# Mutating a nanobody against a PqqD family protein

The target, a PqqD family protein from unclassified Theionarchaea, or possibly one domain of it: MRLFVVKTGGRTLRVRKEDFGCAILDRDLYVEGNETVYKVLELFSQGKTLEEAIHILAERENASPEEVRKDVLSLIKMFNDFGWFCEFTETEGE

The starting nanobody (VHH): EVQLVESGGGVVQPGGSLRLSCVASRIPPEPMRGAWYRQTPGNQRDWLATILEYNIKAYADSVKGRFTVSRDNAKNTVYLQMNSLRPEDTALYYCRDELRGYWGQGTLVTVSS

Folding the sequences together gives this model.
């Protein structure tokens, strides 16, 4: 039904809404995420920064920004294993 | 120090289904990042599917839509549901805890008419 793309590190993630959350396709890798994953990716597709996405989600979910930040950063670290969103966790300056 | 034991392998006809289980010998401090691999003679182990944190699931293209990985933390078990099985799915199936690097000993699946 709903379909959008997210670009990260030279990759294009194709994201589709599903009843369990979302399906994500990156070339020949297929990933199923939950509702939180879907919401985070949707915000990134709209051009939100990491900090903007955290605050929007906290407001929408009526949740602590600190808890949302922990969850989002954990998701990003996990996605780094796929080569996604590594730019958010790099400590080097450019 | 954690042992992983696979079960549920067997002989099945093409188009059939099997459910594999992988039980860990102790409850780990964090849920398993449970992965399934398979191996045919003379070849390297091929990754198939992984269940990650937050119930996120990743699949190789060759099995998406046919195989489903799942987890029951209360039983310390990861499952692989295999549907629409084909002769080329015949292999020794291993589970692995990707977070900690432990492997099981494998369970044999034979798909034959």
């Amino acid at each position: 039904m709903r379909l959008f793309v997210v670009k990260t590190g030279g990759r294009t993630l194709r994201v589709r809404k599903e009843d369990f959350g979302c399906a994500i396709l990156d070339r020949d890798l297929y990933v199923e995420g939950n509702e939180t994953v879907y919401k985070v990716l949707e915000l990134f597709s709209q051009g939100k920064t990491l900090e903007e996405a955290i605050h929007i989600l906290a407001e929408r979910e009526n949740a602590s920004p600190e808890e949302v930040r922990k969850d989002v950063l954990s998701l990003i670290k996990m996605f780094n294993d796929f080569g996604w969103f590594c730019e958010f966790t790099e400590t080097e300056g450019e | 120090e954690v042992q992983l034991v696979e079960s549920g392998g067997g002989v099945v006809q093409p188009g059939g289904s099997l459910r594999l289980s992988c039980v860990a010998s102790r409850i780990p401090p964090e849920p398993m990042r449970g992965a399934w691999y398979r191996q045919t003679p003379g070849n390297q182990r091929d990754w198939l599917a992984t269940i990650l944190e937050y119930n996120i699931k990743a699949y190789a293209d060759s099995v998406k839509g046919r195989f489903t990985v799942s987890r029951d933390n209360a039983k310390n078990t990861v499952y692989l549901q295999m549907n629409s099985l084909r002769p080329e799915d015949t292999a020794l199936y291993y589970c692995r805890d990707e977070l900690r690097g432990y492997w099981g000993q494998g369970t044999l699946v034979t798909v034959s008419s």

Residues are numbered sequentially along each chain, without an antibody numbering scheme. The target site combines a strand and its flanking loops, from L25 to N34, with a helical surface that includes V37, S74, M78, D81 and F82. The nanobody's CDR2 lies across both, while its CDR1 residue R33 forms a salt bridge with target D81. Its framework residues W47, D61 and K64 meet target L29, D28 and Y30, respectively.

All structures and binding outcomes here are computed predictions, and none has been measured. Every mutation is in the nanobody, and each mutant is compared with the current lead, the best design up to that point.

## CDR2 across the helices and strand

What does L52T do in CDR2?

Result: It is a poorer predicted binder. L52 rests against target M78 and F82, whereas threonine reaches only M78. Binder E53, I56 and Y59 also lose contacts with target M78, F79 and E32, respectively. A short, polar side chain probably covers this hydrophobic patch less well.

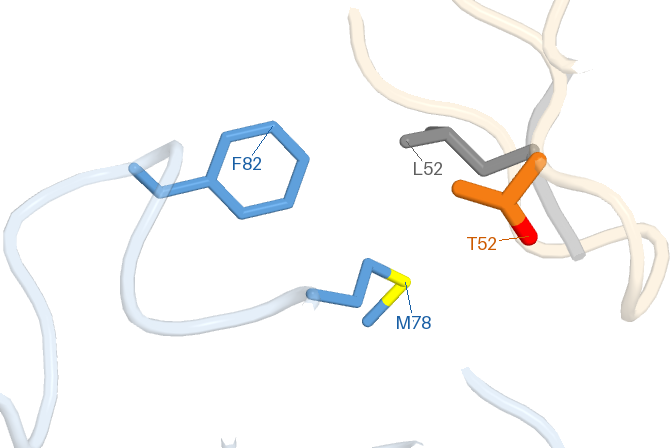
L52T beside target M78 and F82, with the old side chain in gray, the new one in orange and target residues in blue. Only one of the repeated predictions is pictured each time, with dashes for its possible hydrogen bonds; some don't hold up in repeat predictions, and the text doesn't count them.

How does Y59F, which removes a hydroxyl from CDR2, compare?

Result: It is a predicted gain and becomes the current lead. Phenylalanine keeps the backbone hydrogen bond with target Y30 and the packing against Y30 and E32, so the hydroxyl appears dispensable. Elsewhere, binder Y54 loses target M78 and binder I56 loses target F79. The contacts do not explain the improvement.

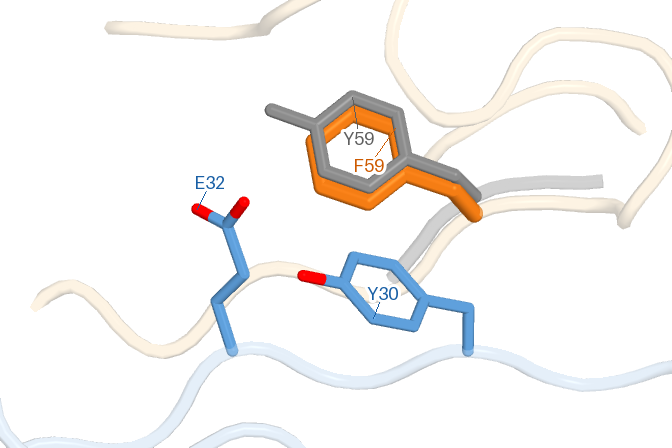
Y59F with target Y30 and E32.

What happens with L52V, a shorter hydrophobic side chain?

Result: The predicted loss is large. Like threonine, valine keeps target M78 but misses F82, suggesting that reach matters as well as hydrophobicity. Binder Y54 picks up target M78 and binder I56 picks up F82, but the backbone hydrogen bond between binder D61 and target D28 disappears.

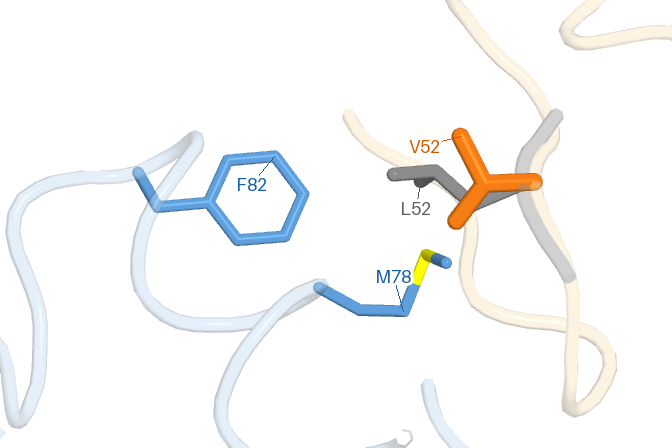
L52V with target M78 and F82.

How does R33K/L52Q/I56H/K57R fare?

Result: It underperforms badly in silico and cannot be placed reliably on the target. In the lead, R33 pairs with target D81, L52 and I56 cover hydrophobic surface around target M78, and K57 bonds to target E32 through the backbone. Polar groups at 52 and 56 may suit that surface poorly, but no single mutation can be blamed.

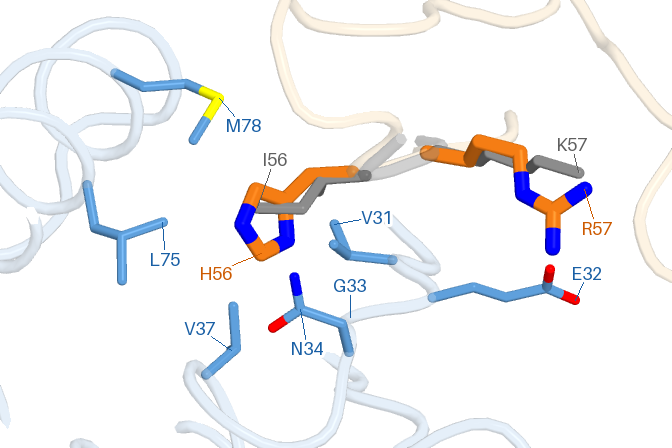
I56H and K57R, overlaid on the earlier design's pose, near target E32, V37 and M78.

What follows from I56V, which trims one carbon from a CDR2 side chain?

Result: The mutant is superior by the score and replaces the current lead, so Y59F/I56V goes forward. Isoleucine touches target V37 and M78, while valine keeps only M78. The smaller residue may sit more comfortably between strand and helix, although the lost contact does not itself explain a gain.

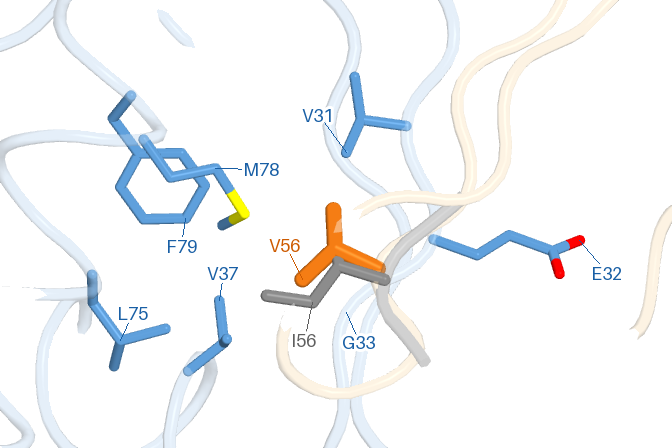
I56V among target G33, V37, M78 and neighboring residues.

## CDR1 and target D81

What is the effect of R33N?

Result: It is computed to be unfavorable. Arginine's long, positive side chain forms the salt bridge with target D81, while the shorter, neutral asparagine makes no lasting contact with the target. A hydrogen bond that the lead has between binder Y54 and target S74 also goes.

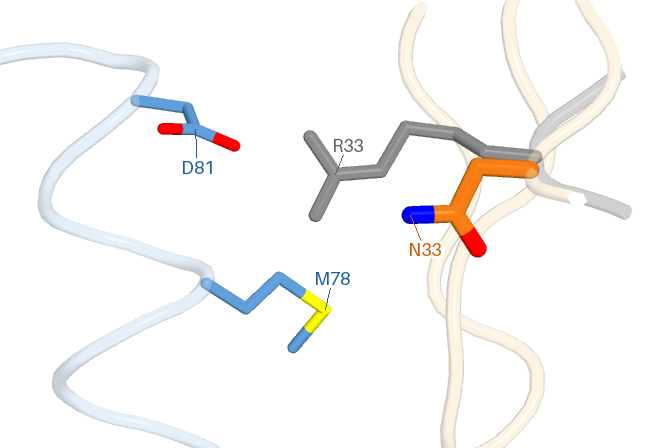
R33N near target M78 and D81.

And what of R33L, a hydrophobic residue at the same position?

Result: It is a far poorer predicted binder. Leucine also fails to engage the target, and the same salt bridge and hydrogen bond are lost. Both replacements point to a need for charge pairing, and leucine's inability to offer a polar group near target D81 may add to the cost.

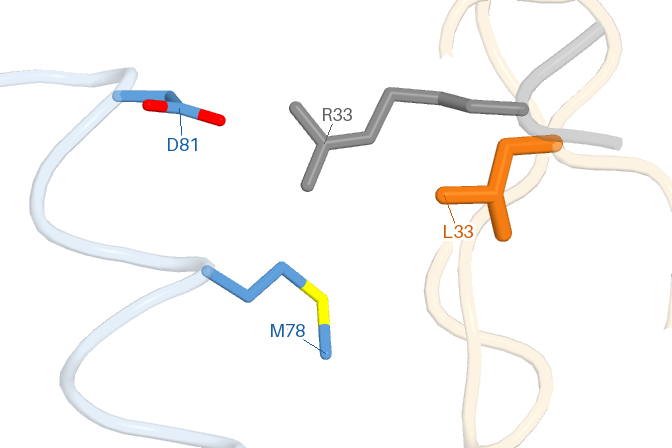
R33L near target M78 and D81.

## The CDR2 turn

How does Y54T change the picture?

Result: It is computed to be strongly unfavorable, and the model finds no dependable binding arrangement. Y54 bonds to target N34 through its backbone, hydrogen-bonds to target S74 and lies against S74 and L75. Threonine branches close to the backbone and may distort the turn, though this remains an inference.

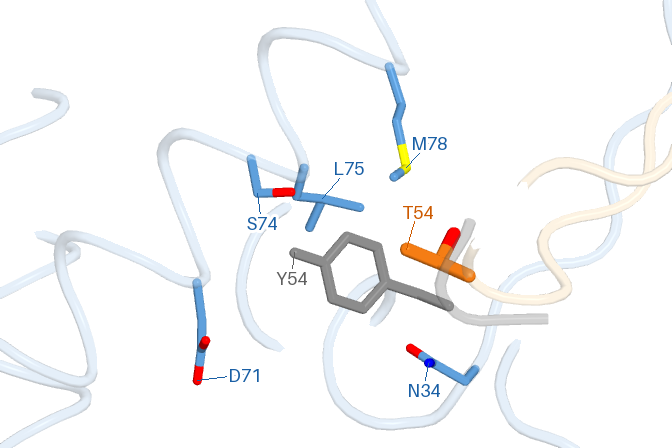
Y54T near target N34, S74 and L75.

What does the neighboring mutation E53S do?

Result: It is far inferior by the score. Glutamate and serine both just graze target M78, so their direct contacts do not account for the drop. Binder Y54 switches its hydrogen bond from target S74 to D71, which suggests that E53 helps position the loop.

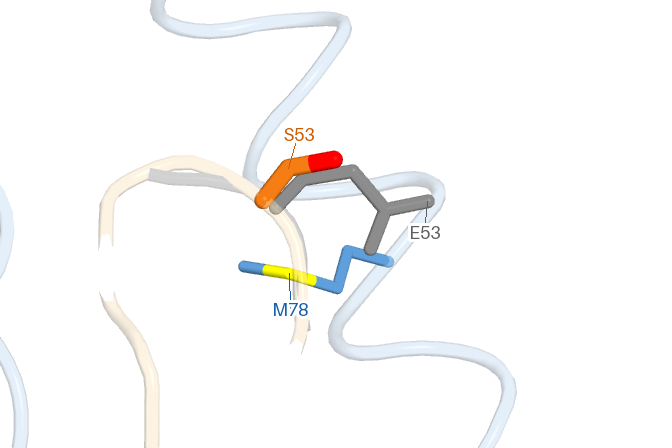
E53S beside target M78.

How does Y54H/N55D/V56G/A58I compare with the lead?

Result: It brings a large predicted loss and leaves the binding geometry uncertain. The mutations alter Y54 by the helix, N55 at the edge of target E32, V56 on target M78 and A58 on target F82. Aspartate could repel E32, glycine removes packing and isoleucine could crowd F82, but these effects cannot be separated.

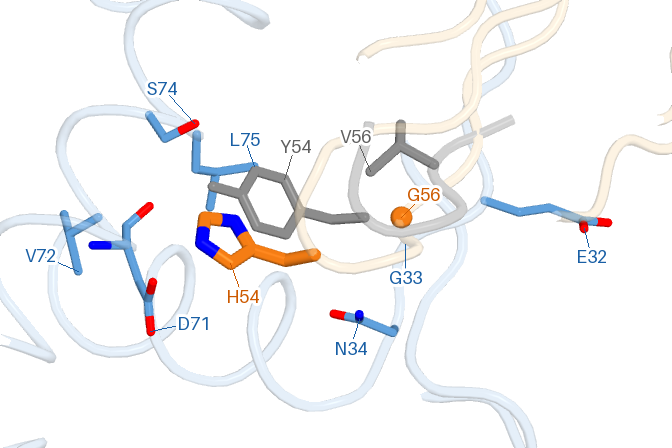
Y54H and V56G near target G33, N34, S74 and L75.

## The wider CDR surface

What happens with R33N/L52N/Y54L/F59L?

Result: It underperforms by a wide margin in silico. N33 loses the salt bridge to target D81, and N52 keeps target M78 but loses F82. L54 retains the backbone bond to target N34 and touches D71 and L75, giving up S74. L59 holds target Y30 but loses E32.

New contacts, binder T50 with target M78 and binder E53 with target S74, evidently do not compensate. R33N is unfavorable alone, but its share here is unknown.

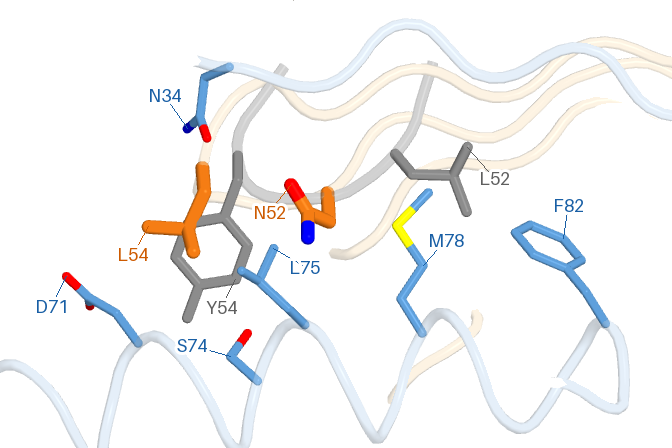
Y54L and L52N with target N34, D71, L75, M78 and F82.

How does L52F/E53R/K57S/F59W fare?

Result: It is a much poorer predicted binder, with no trustworthy placement. It enlarges the side chains facing target M78 and F82 (at 52) and target Y30 and E32 (at 59), reverses the charge at 53 and shortens 57, whose backbone pairs with target E32. Given the outcome of E53S, losing the glutamate is one plausible cause, and phenylalanine at 52 cannot be judged separately.

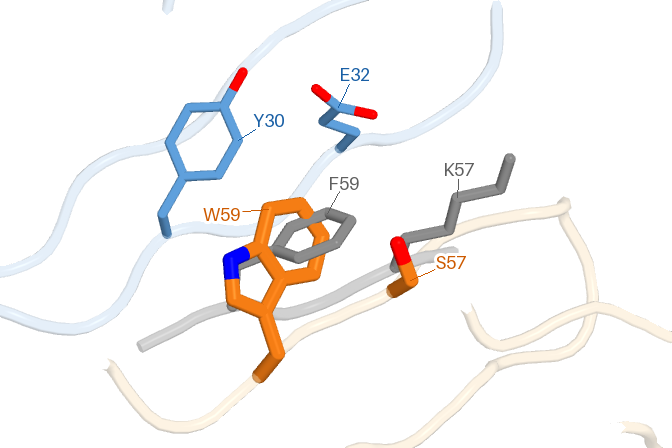
F59W and K57S beside target Y30 and E32.

What about L52Y/Y54G/F59Y/L99I, which extends to CDR3?

Result: It outperforms the current lead in silico and takes its place, with all these mutations carried forward alongside V56. Y52 covers both target M78 and F82, a surface well suited to an aromatic ring. G54 gives up target S74 and L75 but keeps the backbone bond to N34, while binder V56 gains contact with target G33.

Y59, the starting residue again, holds target Y30 but no longer touches E32. Neither leucine nor isoleucine at 99 engages the target steadily. The loop may settle closer to the strand, but this mutant alone cannot assign the credit.

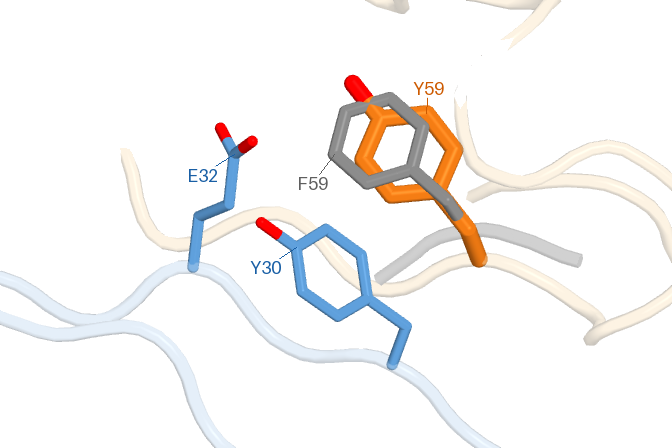
F59Y with target Y30 and E32.

## CDR2 around target G33 and N34

What does V56A do in this background?

Result: It is computed to be highly unfavorable, and the complex can no longer be modelled with confidence. Valine spans target G33 and M78, and alanine's lone methyl group is probably too small to fill that space. Together with I56V, this suggests a narrow size preference.

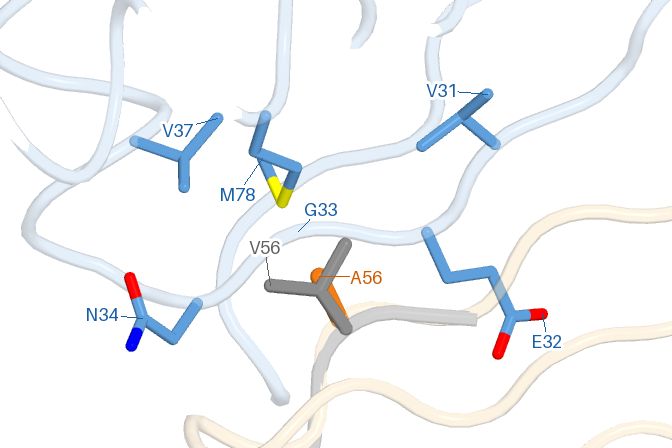
V56A near target G33, V37 and M78.

How does G54Y, a return to the starting residue, compare?

Result: It is inferior by the score. Tyrosine keeps the backbone bond to target N34 and regains packing on S74 and L75, but binder V56 loses target G33. This isolates a preference for glycine in this background. The ring's contacts are therefore dispensable here, and the trouble with Y54T more likely reflects backbone shape than missing bulk.

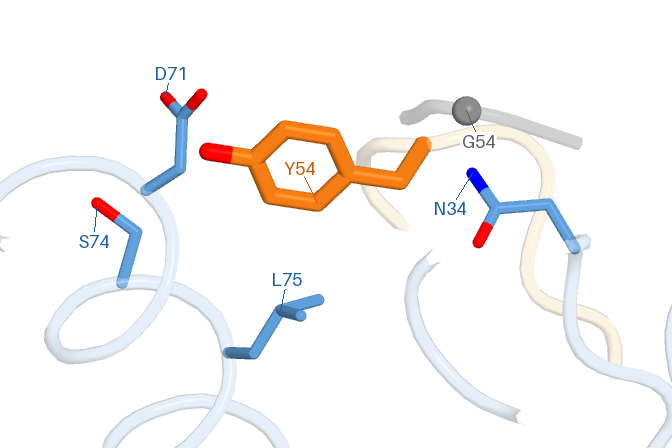
G54Y with target N34, S74 and L75.

What follows from Y52W/N55L/K57R/Y59D?

Result: The predicted loss is severe, and no convincing complex emerges. In the lead, Y52 covers target M78 and F82, N55 skims target E32, and K57 and Y59 pair with the target strand. Tryptophan may be too bulky, and aspartate replaces the ring against target Y30 with a negative charge near E32. Neither explanation is tested alone.

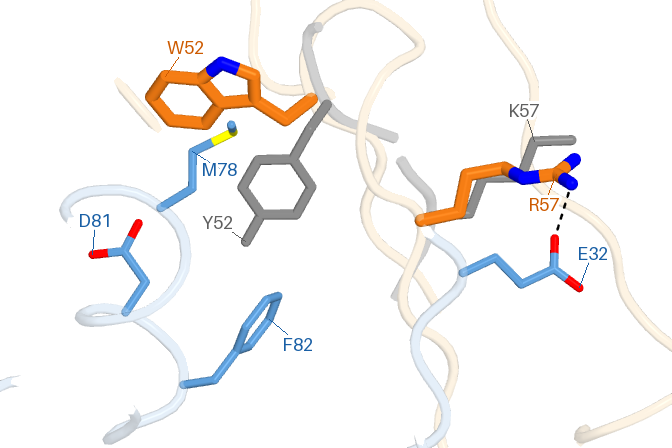
Y52W and K57R near target E32, M78, D81 and F82.

How does P28L/G54H/V56I/I99L fare?

Result: It underperforms in silico, so the lead stands. H54 keeps the backbone bond to target N34, I56 trades target G33 for V37 while keeping M78, and binder Y59 regains target E32. Binder positions 28 and 99 make no steady contact before or after. The loss agrees with the earlier preferences for G54 and V56, without isolating either.

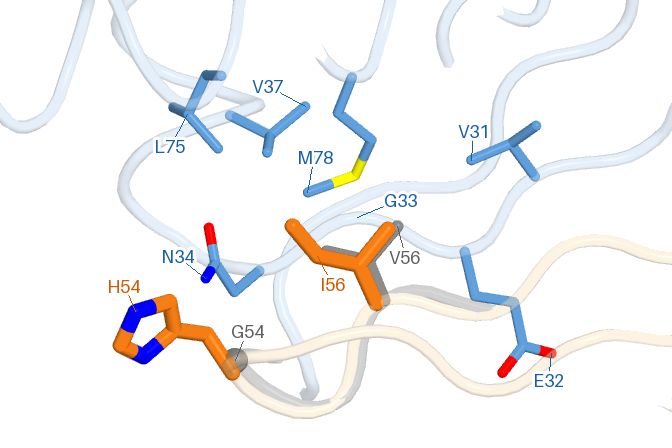
V56I and G54H near target G33, N34, V37 and M78.

## What the target wants from a binder

The best design carries L52Y/Y54G/I56V/L99I relative to the start. It is a far better predicted binder, and its interface is modelled with confidence.

Its sequence: EVQLVESGGGVVQPGGSLRLSCVASRIPPEPMRGAWYRQTPGNQRDWLATIYEGNVKAYADSVKGRFTVSRDNAKNTVYLQMNSLRPEDTALYYCRDEIRGYWGQGTLVTVSS

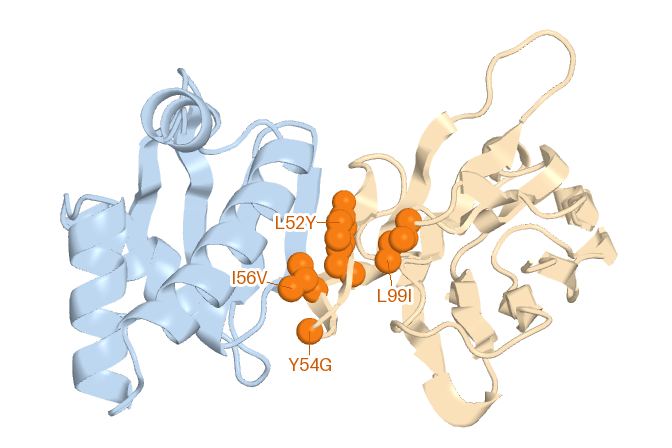
The final complex, with the target in pale blue, the binder in pale orange and side chains that differ from the start as orange spheres.

The predictions favor a binder that pairs with the target strand while covering the nearby hydrophobic helix face. Binder G54, K57, Y59 and D61 make backbone hydrogen bonds to target N34, E32, Y30 and D28, respectively. Binder W47 and K64 add packing on target L29 and Y30, and A58 on F82, though none of these is tested alone.

The favored side chains are arginine at 33 for target D81, and leucine or tyrosine at 52 to reach both M78 and F82. Glycine is preferred at 54 alongside Y52, and valine at 56 against target G33 and M78. Position 59 suits phenylalanine or tyrosine against target Y30, and E53 is worth keeping despite its scant contact.

The predictions argue against neutral residues at 33, short side chains at 52, serine at 53, threonine at 54 and anything smaller than valine at 56. They also caution against judging a mutation by its added contacts, since at 54 and 56 the preferred residue gives up packing that a larger one makes.